Q: What is the target, and where is its site?

A: It is a bacterial protein containing an AraC-type arabinose-binding/dimerisation domain. The site spans several strands and a loop, mixing aromatic, charged and polar side chains. All structures and outcomes here are computed, and none has been checked by experiment.

Q: The target sequence is: MIKAYKLYTDATGNSKVVKGYVPDRQHLPAHQLEFKETPSPAAYDWHPAPCLQYVLTLSGQLEFTTSAAQVFLLKPGDVLLAADLTGAGHKWRLLDDTPWRRAYIRLHSLEDAGFIEDQEQDPL

The starting minibinder, our first reference, is: GEPTPEELVEELIRAEEAGDYAREDELMMELNRMGVSYDELKFLLRKAGVDPEEFLKRVRAAIV

Folding the sequences together gives this model.
């Protein structure tokens, strides 16, 4: 199992995060790959995900805050499914001196993501 | 003086058209640092004659 987070917009318009995973050896359809680097220091204020995508963090440690006041960390090797496409969204800040290096993988639809939510959600 | 958010958005549009992704990233981060909200950014993009939803899908790389 490959640990993952999913950001989504709830019925009240708030961005929330859940823990889950992507199954091993699953073929997932996607249509765009982009590699990106953002030097430290960096932060970005409230925004929804601009499109449906996976974010694979290769370096850097980030703090994410959702509009529902949840806080979580993205660290090297973490997988994020960004699906909070509406509402106030989330904000983030780069916590260390290492640039945030990541891959973005744009998906056609949420059904293509292969994300499986954990049965039990621990506090973040 | 300092550039206005409208001037930075106009430059952002030119950077995206030119494929100058480094400049595009700088401008997105600068607009955010200035306190331009995502909704204000969409408004300024629309005012400048671009579809903000399609534009921001192309420049999303500066943000998640």
């Amino acid at each position: 199992m490959i640990k993952a987070y999913k950001l989504y917009t709830d019925a009240t318009g708030n961005s929330k995060v859940v823990k889950g995973y992507v199954p091993d050896r699953q073929h997932l359809p996607a249509h765009q790959l982009e590699f990106k680097e953002t030097p430290s220091p960096a932060a970005y204020d409230w925004h929804p995900a601009p499109c449906l995508q996976y974010v694979l963090t290769l370096s850097g440690q980030l703090e994410f805050t959702t509009s529902a006041a949840q806080v979580f960390l993205l660290k090297p090797g973490d997988v994020l499914l960004a699906a909070d496409l509406t509402g106030a969204g989330h904000k983030w800040r780069l916590l260390d001196d290492t640039p945030w290096r990541r891959a973005y993988i744009r998906l056609h639809s949420l059904e293509d993501a292969g994300f499986i939510e954990d049965q039990e959600q621990d506090p973040l | 003086g300092e550039p206005t958010p409208e001037e930075l958005v106009e430059e952002l549009i030119r950077a995206e058209e030119a494929g100058d992704y480094a400049r595009e990233d700088e401008l997105m981060m600068e607009l955010n640092r200035m306190g331009v909200s995502y909704d204000e950014l969409k408004f300024l993009l629309r005012k400048a004659g671009v579809d903000p939803e399609e534009f921001l899908k192309r420049v999303r790389a500066a943000i998640v």

The opening round makes the substitution Ala61→Ser in the binder's fourth helix. What does it do?

A: Ala61 only grazes the target's Glu34, Lys36 and Tyr104. The substitution is predicted to be advantageous and enters the reference. Ser61 rests against target Lys36, and its backbone hydrogen-bonds to Arg102. A small polar residue plausibly suits these charged surroundings.

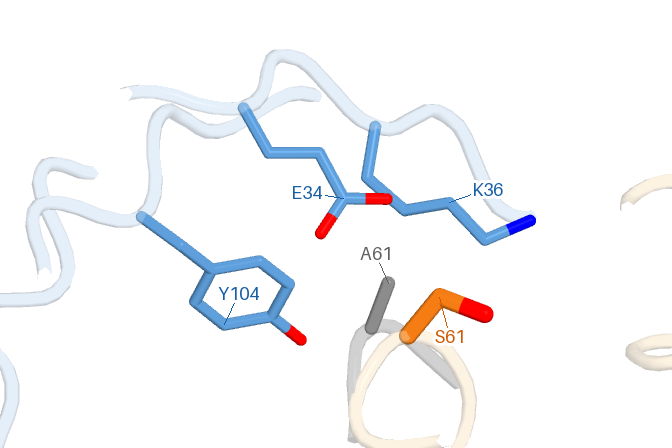
Ala61→Ser near target Glu34, Lys36 and Tyr104, with the old side chain gray, the new one orange and target residues blue. In every panel, a dashed line is a polar contact in that particular model; the text counts only contacts that most of the models share.

Q: What about Ala62→Ser with Ile63→Leu, further along that helix?

A: Both original residues touch the target's Tyr44, and Ile63 also meets His47 and Pro50. The pair is a predicted loss. Ser62 merely brushes target Lys36, while Leu63 keeps only Tyr44. Thinner packing against the loop may be responsible, though neither substitution is tested alone.

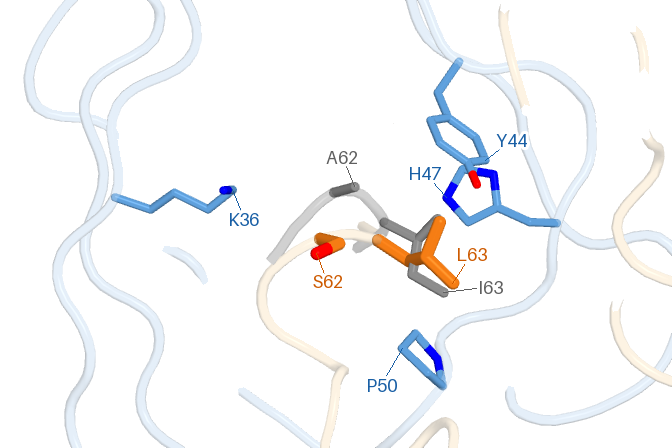
Ala62→Ser and Ile63→Leu with target Lys36, Tyr44, His47 and Pro50.

Q: And Ser61→Asn with Val64→Glu, at the binder's tip?

A: Ser61 contacts the target's Lys36 and Arg102, while Val64 nestles against Phe64 and Trp100, its backbone bonded to His47. Together the substitutions are predicted to be very damaging, and no reliable binding arrangement emerges. Burying a charge among aromatic rings could be costly, but Asn61 may contribute too.

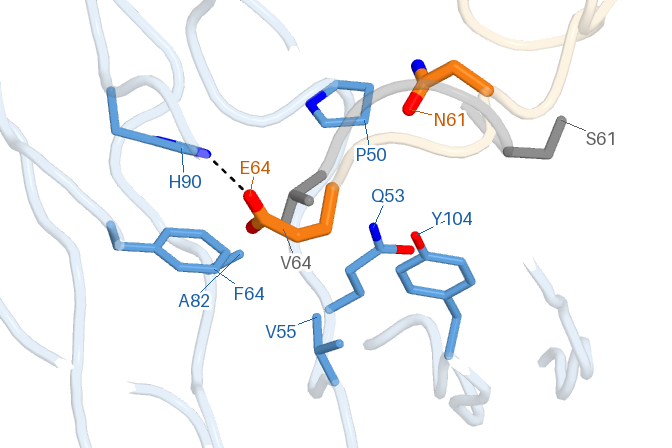
Ser61→Asn and Val64→Glu with target Pro50, Val55, Phe64 and Tyr104.

Q: How does Asn32→Glu fare in the second helix?

A: Asn32 lies against the target's Tyr44 and hydrogen-bonds to the backbone of Ala43 and Asp45. The variant is a far poorer predicted binder, with no dependable placement. Glutamate is longer, lacks the amide's hydrogen-bond donor and would bring negative charge near target Asp45, any of which might matter.

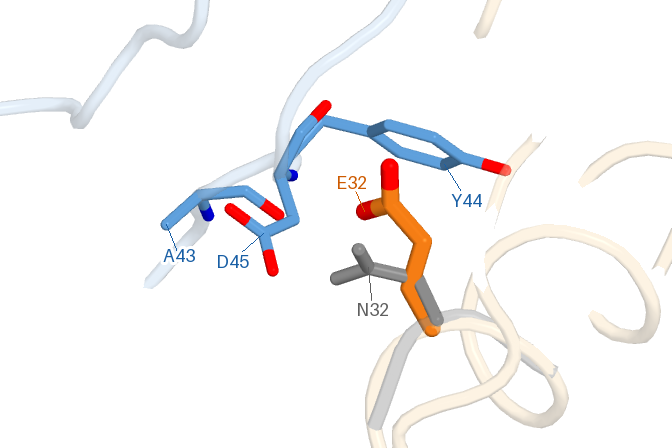
Asn32→Glu, overlaid on the earlier pose, beside target Ala43, Tyr44 and Asp45.

Q: What happens with Ala62→Phe?

A: Ala62 sits against the target's Tyr44. This variant is predicted to bind more weakly. Phe62 reaches target Glu34 and Lys36 and makes a backbone hydrogen bond to Tyr104, but the binder's Arg60 loses its links to Glu34 and Gln53. The ring probably fits at its neighbors' expense.

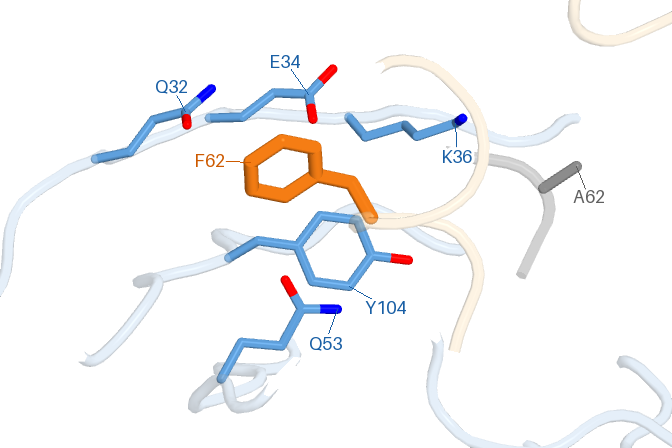
Ala62→Phe near target Glu34, Lys36 and Tyr104, with the old binder overlaid on the new pose.

Q: What does Asp25→Ala do in the second helix?

A: Asp25 forms a salt bridge with the target's Lys36. The substitution is predicted to diminish binding sharply, leaving the binder's position uncertain. A methyl group presumably offers too little to replace that charge pairing.

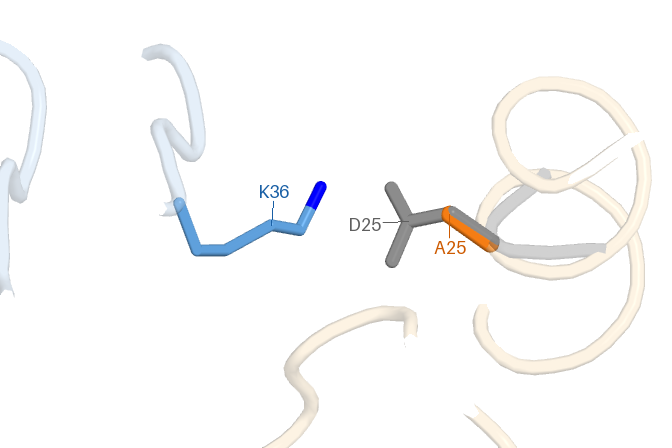
Asp25→Ala, overlaid on the earlier pose, beside target Lys36.

Q: And Asp25→Asn, which keeps the shape?

A: The same salt bridge to target Lys36 is at stake. The result is a large predicted loss, without a trustworthy complex. At this side-chain size, the charge seems to be what counts.

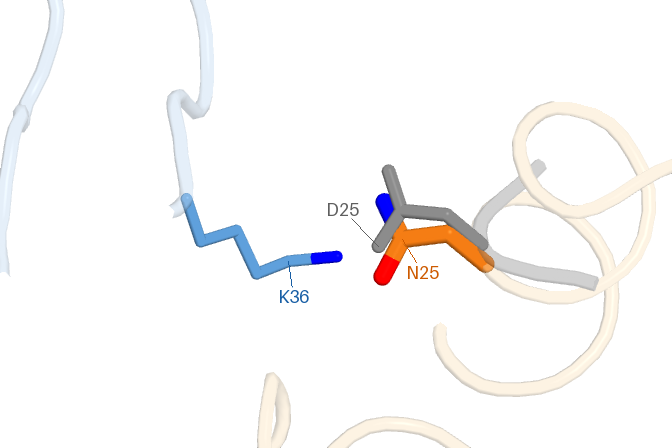
Asp25→Asn beside target Lys36.

Q: What about Asp25→Tyr together with Arg60→Asn?

A: Asp25 pairs with the target's Lys36. Arg60, in the fourth helix, pairs with Glu34, touches Pro50 and hydrogen-bonds to Gln53, but lies near the similarly charged Arg106. The combination is predicted to be damaging. Tyr25 lies against target Lys36 and Thr38, while Asn60 keeps Pro50 and Gln53 and adds Cys51. Both salt bridges go, yet a defined complex survives, hinting that a ring can partly stand in for Asp25.

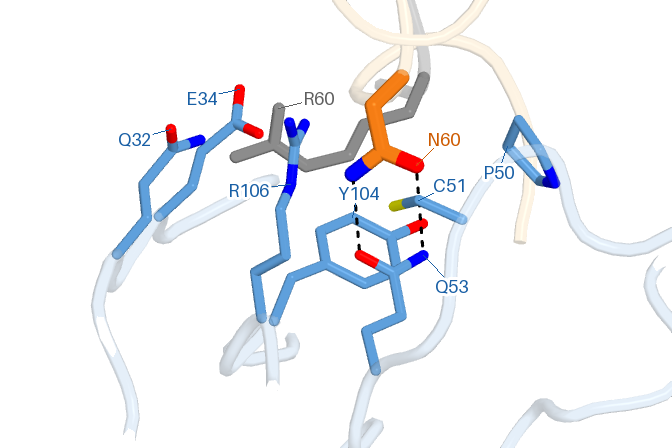
Arg60→Asn with target Glu34, Pro50, Cys51, Gln53 and Arg106.

Q: How does Tyr38→Arg do in the third helix?

A: Tyr38 leans on His47 and Pro48 in the target's loop. The variant is a poorer predicted binder. Arg38 only skims target Pro50, and the binder shifts. A flexible, charged chain probably covers these rings less well than an aromatic face.

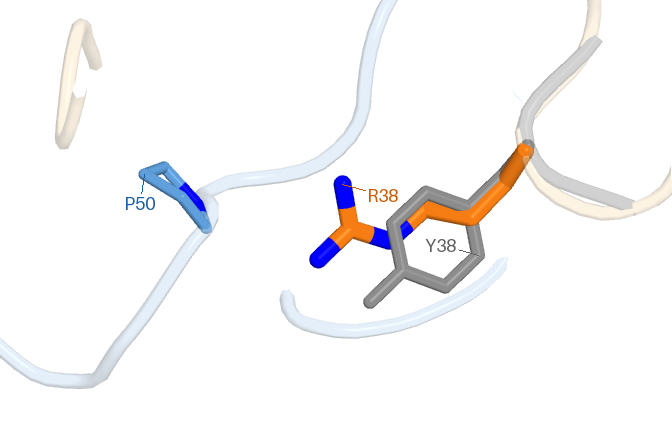
Tyr38→Arg near target Pro50, with the old binder overlaid on the new pose.

Q: And Lys57→Tyr with Arg60→Tyr, both in the fourth helix?

A: Lys57 touches the target's Cys51 near Arg106, and Arg60 engages Glu34, Pro50 and Gln53. The pair is predicted to diminish binding. Tyr57 hydrogen-bonds to target His31 and Gln32, and Tyr60 meets Tyr44, His47 and Pro50. However, the binder moves and its Tyr38 loses target His47, so the new rings may displace useful contacts.

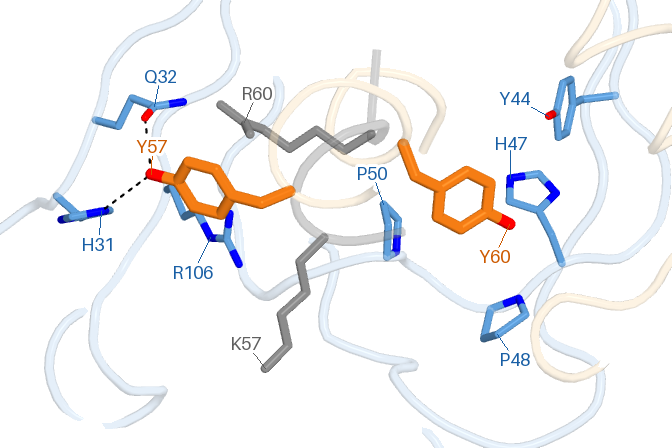
Lys57→Tyr and Arg60→Tyr with target His31, Gln32, Tyr44, His47, Pro50 and Arg106.

Q: What comes of Ile63→Gln?

A: Ile63 fits against the target's Tyr44, His47 and Pro50. The substitution brings a predicted loss. Gln63 retains only Pro50, suggesting that a polar amide is a poor match for this cluster of rings.

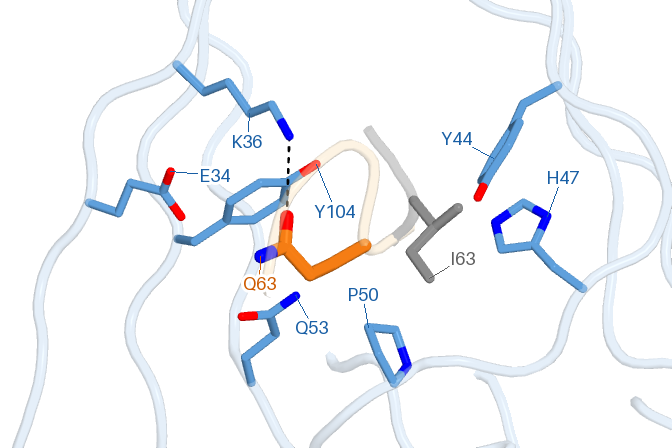
Ile63→Gln with target Tyr44, His47 and Pro50.

Q: And Ser61→Trp with Ala62→Tyr?

A: Ser61 meets the target's Lys36 and Arg102, and Ala62 meets Tyr44. The variant is predicted to bind much more weakly and has no convincing placement. Adjacent large rings may keep the binder's backbone from approaching the strands, though their separate effects are unknown.

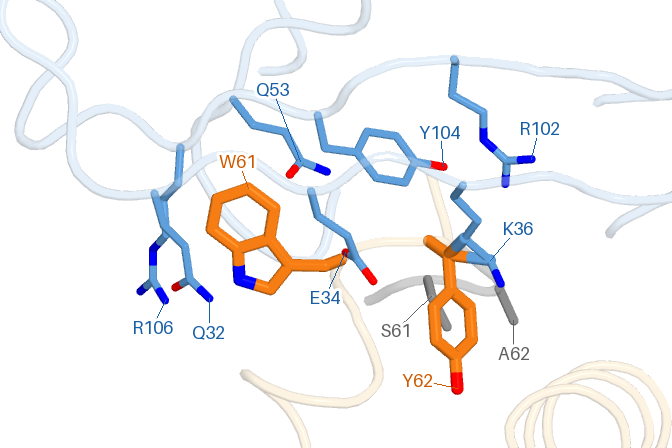
Ser61→Trp and Ala62→Tyr with target Glu34, Lys36, Arg102 and Tyr104.

Q: How about Ile63→Phe?

A: Ile63 spans the target's Tyr44, His47 and Pro50. Phenylalanine is predicted to be damaging. It keeps target Tyr44 and reaches Trp92, but gives up His47 and Pro50. Shape apparently matters here as well as hydrophobicity.

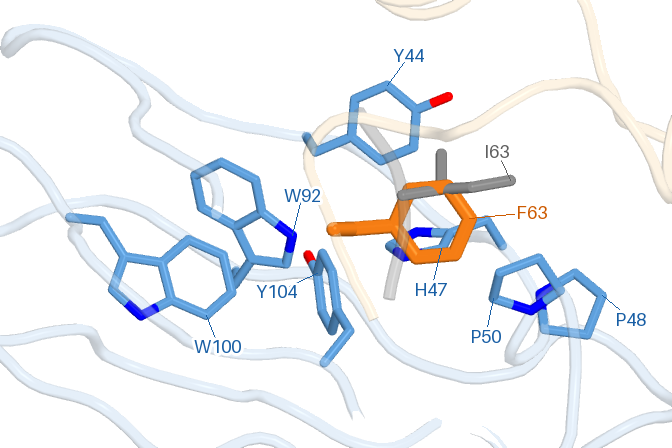
Ile63→Phe with target Tyr44, His47, Pro50 and Trp92.

Q: What does Asp25→Ser give?

A: Asp25 supplies the salt bridge to target Lys36. Serine gives a steep predicted loss, and the docking becomes unreliable. Like alanine and asparagine, it has neither a negative charge nor a broad surface to offer the lysine, which may explain their shared result.

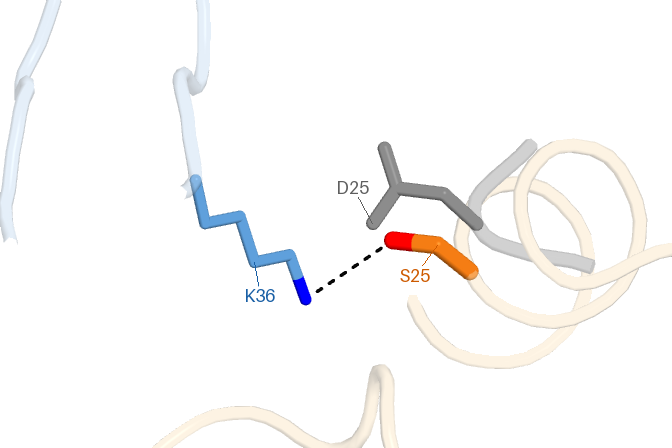
Asp25→Ser beside target Lys36.

Q: And Ile63→Arg?

A: This replaces the hydrophobic contact with the target's Tyr44, His47 and Pro50. The variant is a much poorer predicted binder, with no credible bound arrangement. A long cation probably fits badly among those rings, especially with target Lys36 and Arg102 nearby.

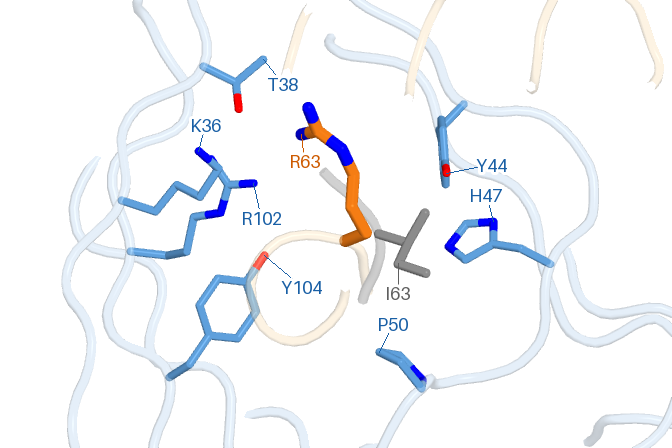
Ile63→Arg with target Lys36, Tyr44, His47, Pro50 and Arg102.

Q: What about Asn32→His with Ile63→Gly?

A: Asn32 bonds to the target's backbone at Ala43 and Asp45, and both it and Ile63 touch Tyr44. The pair is predicted to be severely damaging, and the complex is left unresolved. Histidine may miss the amide's bonding geometry, and glycine removes a packing side chain; either could be enough.

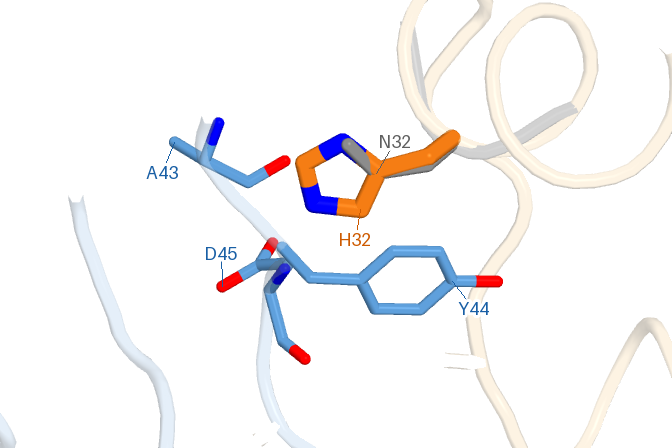
Asn32→His, overlaid on the earlier pose, beside target Ala43, Tyr44 and Asp45.

Q: And Tyr38→Trp with Arg60→Gly?

A: Tyr38 covers the target's His47 and Pro48, while Arg60 contacts Glu34, Pro50 and Gln53, close to Arg106. The pair is predicted to boost binding greatly, and both join the reference. Trp38 spreads across target Tyr44, His47, Pro48 and Pro50, while Gly60 hardly meets Pro50. The binder's Ser61 and Ala62 gain backbone hydrogen bonds to Gln53 and Arg102, respectively. Wider loop coverage, extra room and less charge repulsion could all help, but the credit cannot be divided.

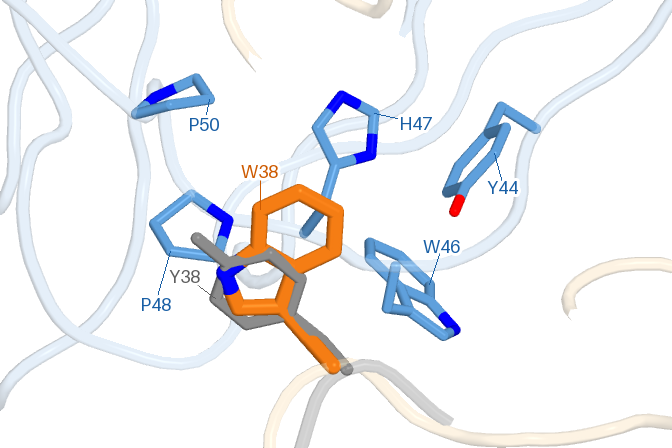
Tyr38→Trp with target Tyr44, Trp46, His47, Pro48 and Pro50.

Q: What follows from Lys57→Gln with Gly60→Val?

A: The backbone of Lys57 hydrogen-bonds to the target's Arg106, and Gly60 lightly brushes Pro50. The outcome is a large predicted loss. Gln57 keeps the bond and Val60 presses against Pro50, but the binder's Ser61 and Ala62 lose backbone bonds to target Gln53 and Tyr104. Branched valine may push this segment out of position, although Gln57 could share the blame.

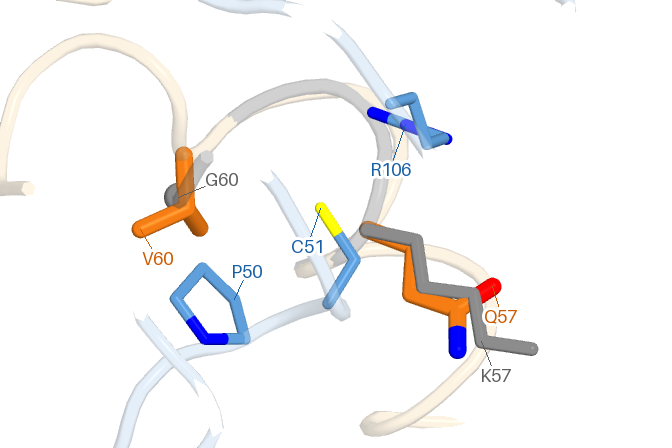
Lys57→Gln and Gly60→Val with target Pro50, Cys51 and Arg106.

Q: And Asp25→Trp?

A: Asp25 still forms its salt bridge with the target's Lys36. The variant is predicted to bind more tightly and becomes the reference. Trp25 lies against target Lys36 and Thr38, while the binder's Ser61 gains a hydrogen bond to Glu34 and Ala62 settles against Tyr104. A broad ring along the lysine can apparently replace the charge pairing. Tyrosine made similar contacts, but its predicted loss came alongside Arg60→Asn in an earlier reference.

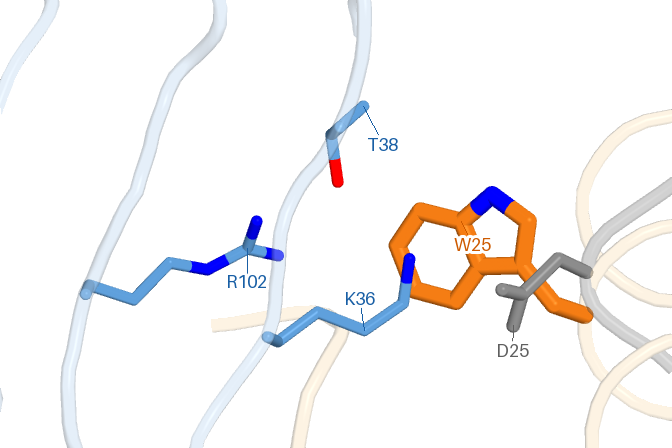
Asp25→Trp with target Lys36, Thr38 and Arg102.

Q: Which design is best overall?

A: The one carrying Asp25→Trp, Tyr38→Trp, Arg60→Gly and Ala61→Ser. It is a far better predicted binder than the start, and its interface is modelled with confidence.

Its sequence is: GEPTPEELVEELIRAEEAGDYAREWELMMELNRMGVSWDELKFLLRKAGVDPEEFLKRVGSAIV

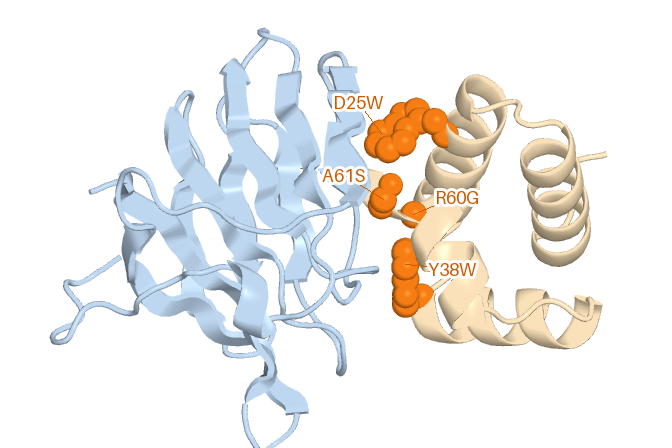
The final complex, with the target pale blue, the binder pale orange and side chains that differ from the start as orange spheres.

Q: So what does this target want from a binder?

A: The predictions favor nonpolar cover for the target's Tyr44 and the loop from His47 to Pro50. Binder Met29, Trp38 and Ile63 provide it, with isoleucine preferred to glutamine, phenylalanine or arginine at 63. Asn32 adds an amide that bonds to the target's backbone. Facing target Lys36, position 25 does best with tryptophan, while aspartate also serves.

They also favor small residues at binder positions 60 to 62, which seem to let the end of the chain hydrogen-bond to target Gln53, Arg102 and Tyr104. The preference for Trp38 and Gly60 rests on their joint result.

The predictions argue against small neutral residues at 25, glutamate at 32, arginine at 38 or 63, and phenylalanine at 62. Evidence from paired substitutions also cautions against bulk at 61, valine at 60 and glutamate at 64.